# Side chain by side chain: a minibinder for Giardia ClpB

The target is the ATP-dependent Clp protease ATP-binding subunit ClpB from Giardia intestinalis.

Target sequence: MSSQNRVAEFLQVRNQLESNYKDSRGRLKGLVDELSNLKQRAKDCLKKHDREGAKRYLYRMHDIRRQTDLLVMVIKKQQTLISEMDAKLSHVQS

Starting binder, the first reference: SDVWEHGSDDEVLDAVVDMKVAGIRALRRRAGKTEAEIDALEADFDARAWLQSPLGRQTVRIVRGYFRQIGRARRRARELFGDDD

Here is the predicted structure of the unmutated complex.
């Protein structure tokens, strides 16, 4: 495989990884927005002295927070690899 | 990252439990919440039951998919230029 073909394929792999990174960040944003919504609903329950309702919303928040922790881990790995690949491309293409 | 890409369900369970401990500590540091408040929220978490739930299964499937893609990208990048430093 020629050097030009290797650079082109390397860039293709890097760009697919960036696309997946944008997708995972979009999922994270959606989960963070839902956490904000659930927090408000729990606060509203507490204002009405509905402790069981508030507990149900807090439990759902716990599930979503677990998902955000996992996605943050993924996003950090994606960022690191993209940065490493961009550094390699810079040296090769200079 | 190897456990998410290639690990057994039991190995994934261990990783989820480890992330629970790390997440509690990080949340406590950032939010200034008492350990009792954080522990109360996590007291009923059952990692095995969560992994068997529809939400847990979907979450793990999505996360494993991302780690498999990361692994494929890293291996292909290494093949193309022979150095992953």

All structures and effects described here are computed predictions of the binding interface, not measurements.

## 1. What do M to E at position 19, I to V at 62 and Q to L at 69 do?

Predicted affinity is far lower. In the reference, binder M19 lies against target D69, L70 and M73, I62 meets target R27, and Q69 hydrogen-bonds to target N20. Placing a carboxylate beside acidic and nonpolar residues may be costly, but the variant cannot be placed reliably on the target, and no substitution can be singled out.

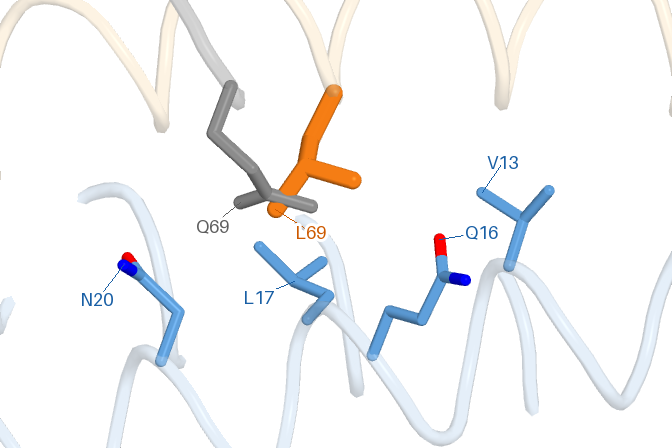
Q to L at position 69, with the old side chain gray, the new one orange and target V13, Q16, L17 and N20 blue. Dashes in these pictures mark polar contacts in a single prediction; some don't hold up in repeat predictions, and the text doesn't count them.

## 2. What about Y to L at position 66, L to K at 80 and D to W at 83?

The trio is predicted to impair binding severely. Binder Y66 normally hydrogen-bonds to target R27, L80 nestles against target R6, E9 and F10, and D83 only grazes the surface. Two well-engaged side chains change together, and there is no dependable model to show which matters more.

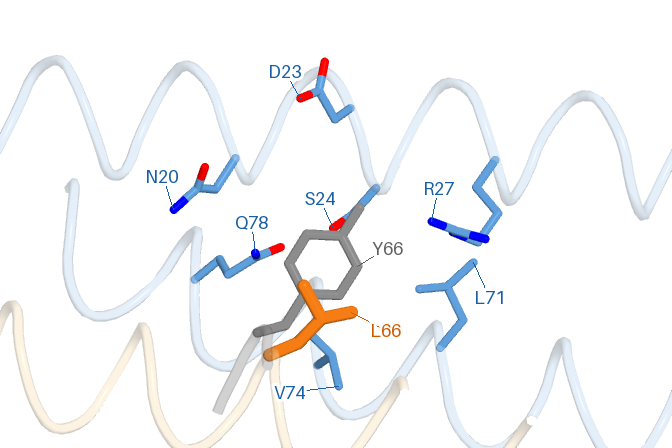
Y to L at position 66, among target N20, S24, R27 and V74.

## 3. What does Y to S at position 66 do alone?

It is expected to reduce affinity sharply, leaving no credible bound arrangement. The binder's tyrosine spans target N20, S24, R27 and V74. Serine keeps a hydroxyl but lacks the ring, so it probably can neither fill this space nor reach the same hydrogen-bond partner.

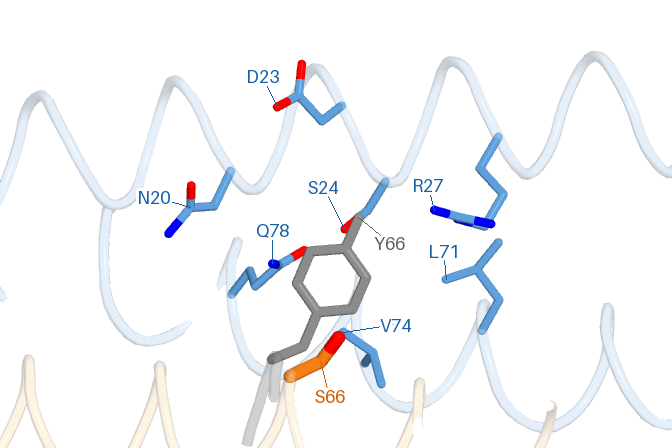
Y to S at position 66, with target N20, S24, R27 and V74.

## 4. Does W to F at position 4 matter?

Predicted affinity is about the same, so the reference keeps W4. From this binder loop, either ring rests on target L70 and M73, suggesting that tryptophan's extra size adds little.

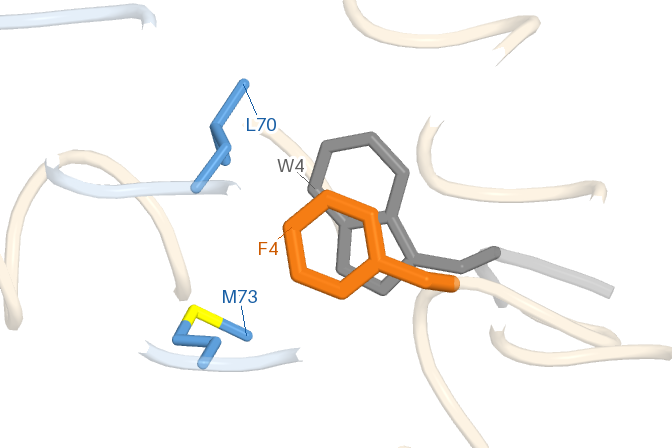
W to F at position 4, beside target L70 and M73.

## 5. How does D to Y at position 83 fare?

The predicted effect is neutral, and D83 stays. Tyrosine leans on target K88, which aspartate only brushes, while binder K20 loses touch with target R66. A new contact need not bring a net gain.

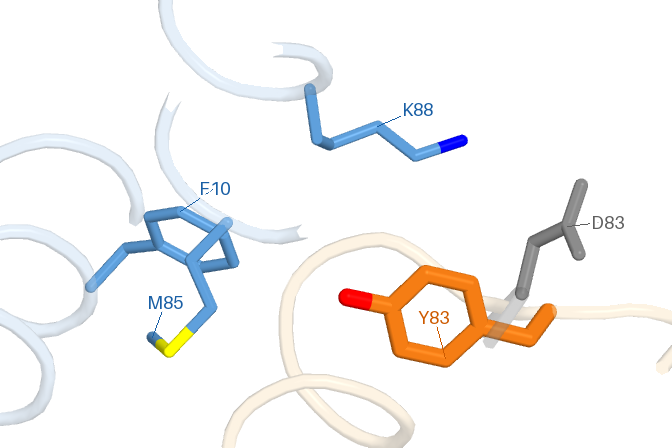
D to Y at position 83, near target F10, M85 and K88.

## 6. What follows from D to K at position 84?

The modelled interface holds steady, and the substitution is not kept. Neither side chain makes lasting contact with the target, which probably explains why this loop tolerates a charge reversal.

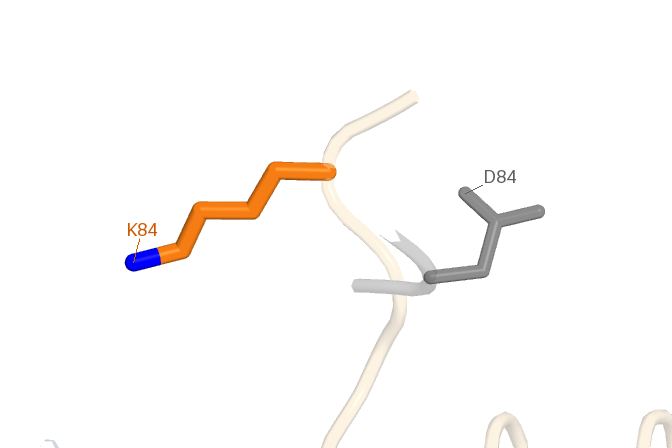
D to K at position 84, with the old binder overlaid on the new pose and no target residue close enough to draw.

## 7. What happens with I to H at position 70?

Predicted affinity is lower. Isoleucine sits against target K77 and Q78, whereas histidine meets target L81. The binder shifts, gaining some polar contacts but pulling its W4 off target L70 and M73. An aliphatic side chain may suit the carbon stems of the lysine and glutamine better than a polar ring does.

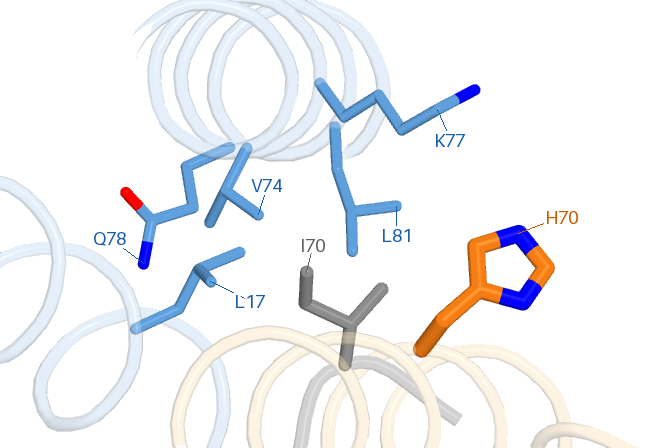
I to H at position 70, with target K77, Q78 and L81.

## 8. How do V to Y at position 16, E to D at 42 and A to F at 77 combine?

Together they are predicted to improve binding, and this variant becomes the reference. Binder Y16 reaches target L70, while F77 adds target L81, E84 and K88 to alanine's partners, F10 and M85. The shorter D42 gives up a salt bridge to target R66. Elsewhere, binder K20 gains one to target D69, and binder M19 loses its packing. The gains apparently outweigh the losses, though no single substitution can take the credit.

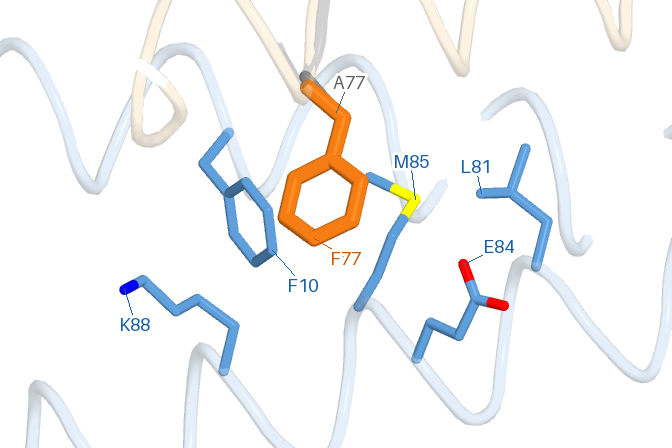
A to F at position 77, among target F10, L81, E84, M85 and K88.

## 9. What does K to F at position 20 do?

The modelled interface deteriorates. Lysine's salt bridge to target D69 disappears, and phenylalanine hardly reaches that residue. In this setting, the binder seems to surrender a charge pair for very little packing.

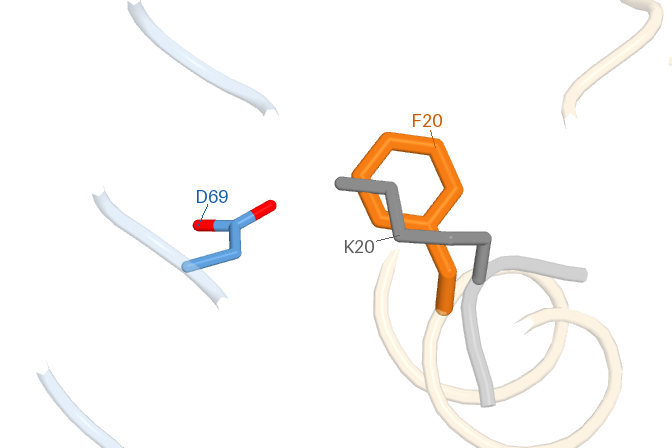
K to F at position 20, near target D69.

## 10. What comes of Y to M at position 16, L to R at 27 and F to A at 77?

Predicted affinity is higher, and all three carry forward. Binder R27 forms a salt bridge with target D69, where leucine had no stable partner. Binder M16 keeps the contact with target L70, and binder M19 returns to target L70 and M73. A77 falls back to touching target F10 and M85, so a large ring there appears dispensable in this combination.

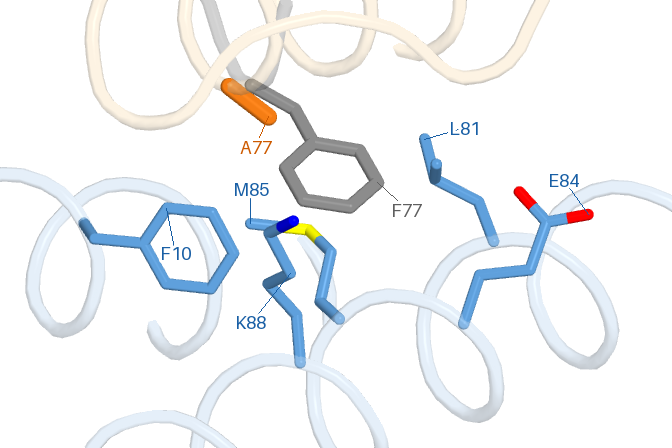
F to A at position 77, with target F10, L81, E84, M85 and K88.

## 11. What about F to K at position 45, T to I at 59 and A to H at 77?

The predicted effect is strongly negative, with no trustworthy complex to inspect. Binder F45 had rested on target R66, where lysine could face charge repulsion. Isoleucine cannot reproduce the T59 side chain's hydrogen bonding to target Q67, and histidine brings polarity to target F10 and M85. Any of these could contribute.

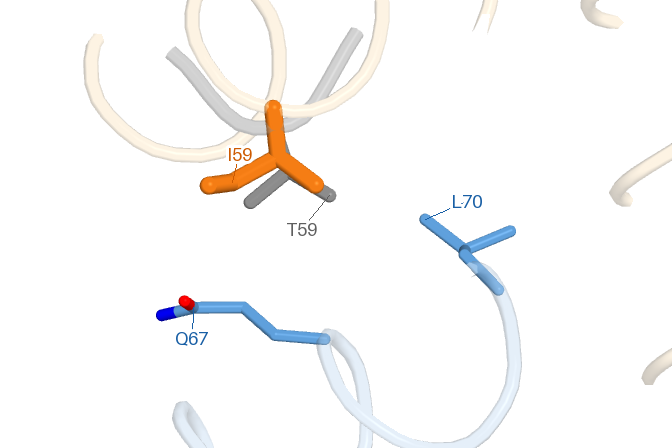
T to I at position 59, beside target Q67 and L70.

## 12. What does K to F at position 20 do in the current reference?

This time it is expected to enhance affinity greatly, and the variant becomes the reference. Lysine's salt bridge and hydrogen bond go, but the ring lies across target R66, D69 and L70. Binder M19, I24 and V63 also gain contacts, with target K77, D69 and L70 respectively.

Why the contrast with variant 9? Binder R27 now offers target D69 another positive partner, plausibly freeing position 20 for packing. Positions 16 and 77 differ too, so this remains an inference.

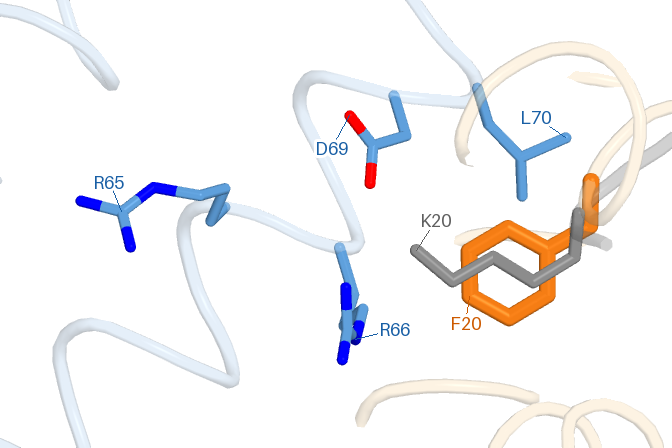
K to F at position 20, with target R65, R66, D69 and L70.

## 13. How do M to Y at position 16, G to F at 23 and L to T at 80 fare?

The modelled interface deteriorates markedly. Binder F23 gains packing against target D69, V72 and M73, but Y16 only skims target L70 and T80 loses target E9. Binder M19, I24 and R27 also shed contacts. The new bulk may unsettle their helix, although the smaller, more polar residue at 80 could matter as much.

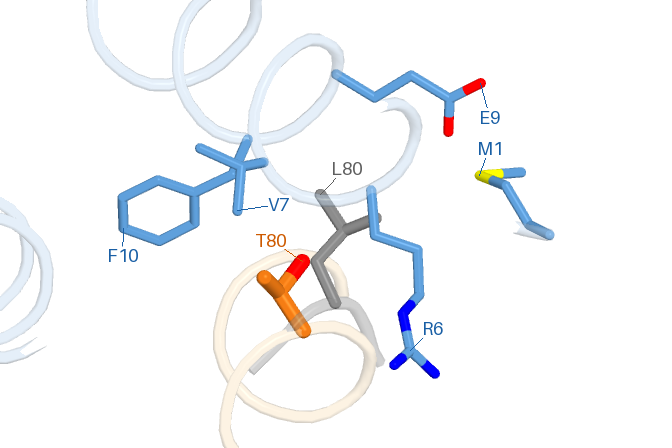
L to T at position 80, near target R6, E9 and F10.

## 14. What follows from S to D at position 8, W to L at 50 and A to Q at 73?

Predicted affinity is much lower, and the binder's placement becomes uncertain. In the reference, S8 and A73 have little or no contact, whereas W50 covers target D63, R66 and Q67 and hydrogen-bonds to that aspartate. Losing the indole is a natural suspect, though it is not isolated here.

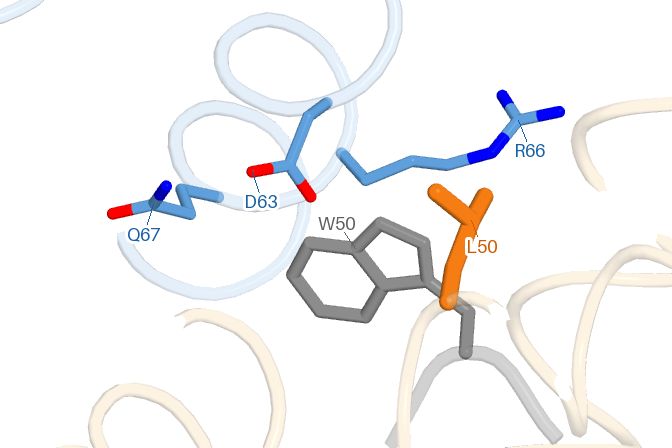
W to L at position 50, with target D63, R66 and Q67.

## 15. What does W to N at position 50 do alone?

It is predicted to impair binding heavily. Asparagine scarcely reaches target D63, R66 and Q67, the binder shifts, and its M16 and M19 come off target L70. Since asparagine can also donate hydrogen bonds, tryptophan's reach and broad face are probably what is missing.

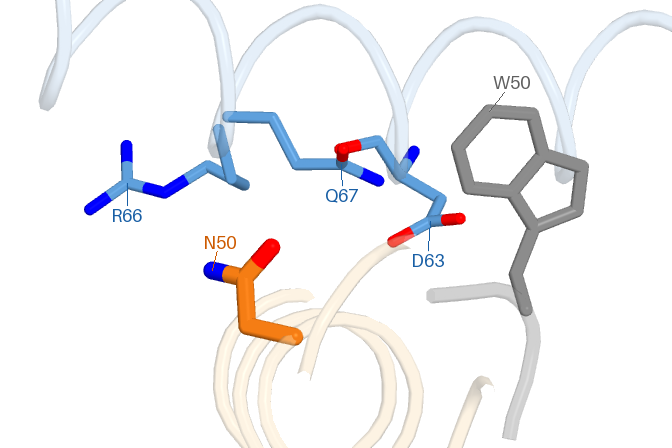
W to N at position 50 near target D63, R66 and Q67, with the old binder overlaid on the new pose.

## 16. How do L to H at position 55, L to K at 80 and F to V at 81 combine?

They are expected to reduce affinity steeply. Binder H55 trades target D63 and Q67 for S24 and R27. Binder K80 merely brushes target R6, and V81 loses phenylalanine's hold on target R6, V7, F10, K88 and V92. Releasing this partly hydrophobic patch likely contributes to the decline.

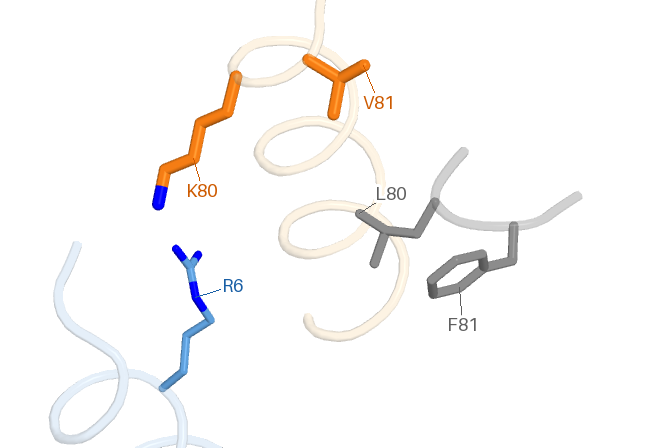
L to K at position 80 and F to V at 81 near target R6, with the old binder overlaid on the new pose.

## 17. What comes of Y to M at position 66, R to F at 76 and A to V at 77?

The predicted effect is large and negative. Binder M66 still touches target L71 and V74 but lacks tyrosine's hydrogen bonds to target D23 and R27. F76 forfeits the salt bridge to target E9, and V77 exchanges target F10 for K88. Nonpolar packing seems a poor replacement for these polar links, though the substitutions cannot be separated.

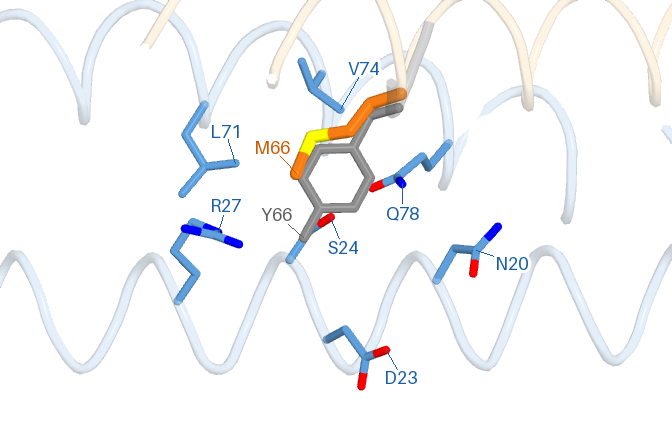
Y to M at position 66, among target D23, R27, L71 and V74.

## What does this target want from a binder?

Variant 12 is the best overall, with far higher predicted affinity than the start. It carries V to M at position 16, K to F at 20, L to R at 27 and E to D at 42.

Final binder: SDVWEHGSDDEVLDAMVDMFVAGIRARRRRAGKTEAEIDALDADFDARAWLQSPLGRQTVRIVRGYFRQIGRARRRARELFGDDD

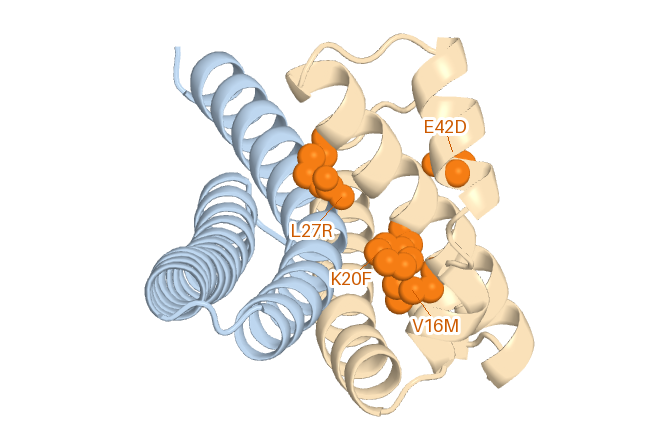
The whole final complex, with the target pale blue, the binder pale orange and side chains that differ from the start as orange spheres.

The predictions favor large aromatics that can also hydrogen-bond: binder W50 at target D63, R66 and Q67, and binder Y66 at target D23, R27 and V74. Single substitutions support both, as well as aliphatic I70. Combined variants suggest keeping the binder's hydrophobic L80 and F81 around target F10, and its T59, Q69 and R76 as polar partners for target Q67, N20 and E9.

On the binder's first helix, the models favor methionines at 16 and 19 against target L70, arginine at 27 paired with target D69 and, in that setting, phenylalanine at 20. The loop substitutions tried singly at binder positions 4, 83 and 84 make little difference. The predictions argue against shrinking W50 or Y66, putting polar residues at the binder's hydrophobic contacts, or leaving target D69 without a positive partner.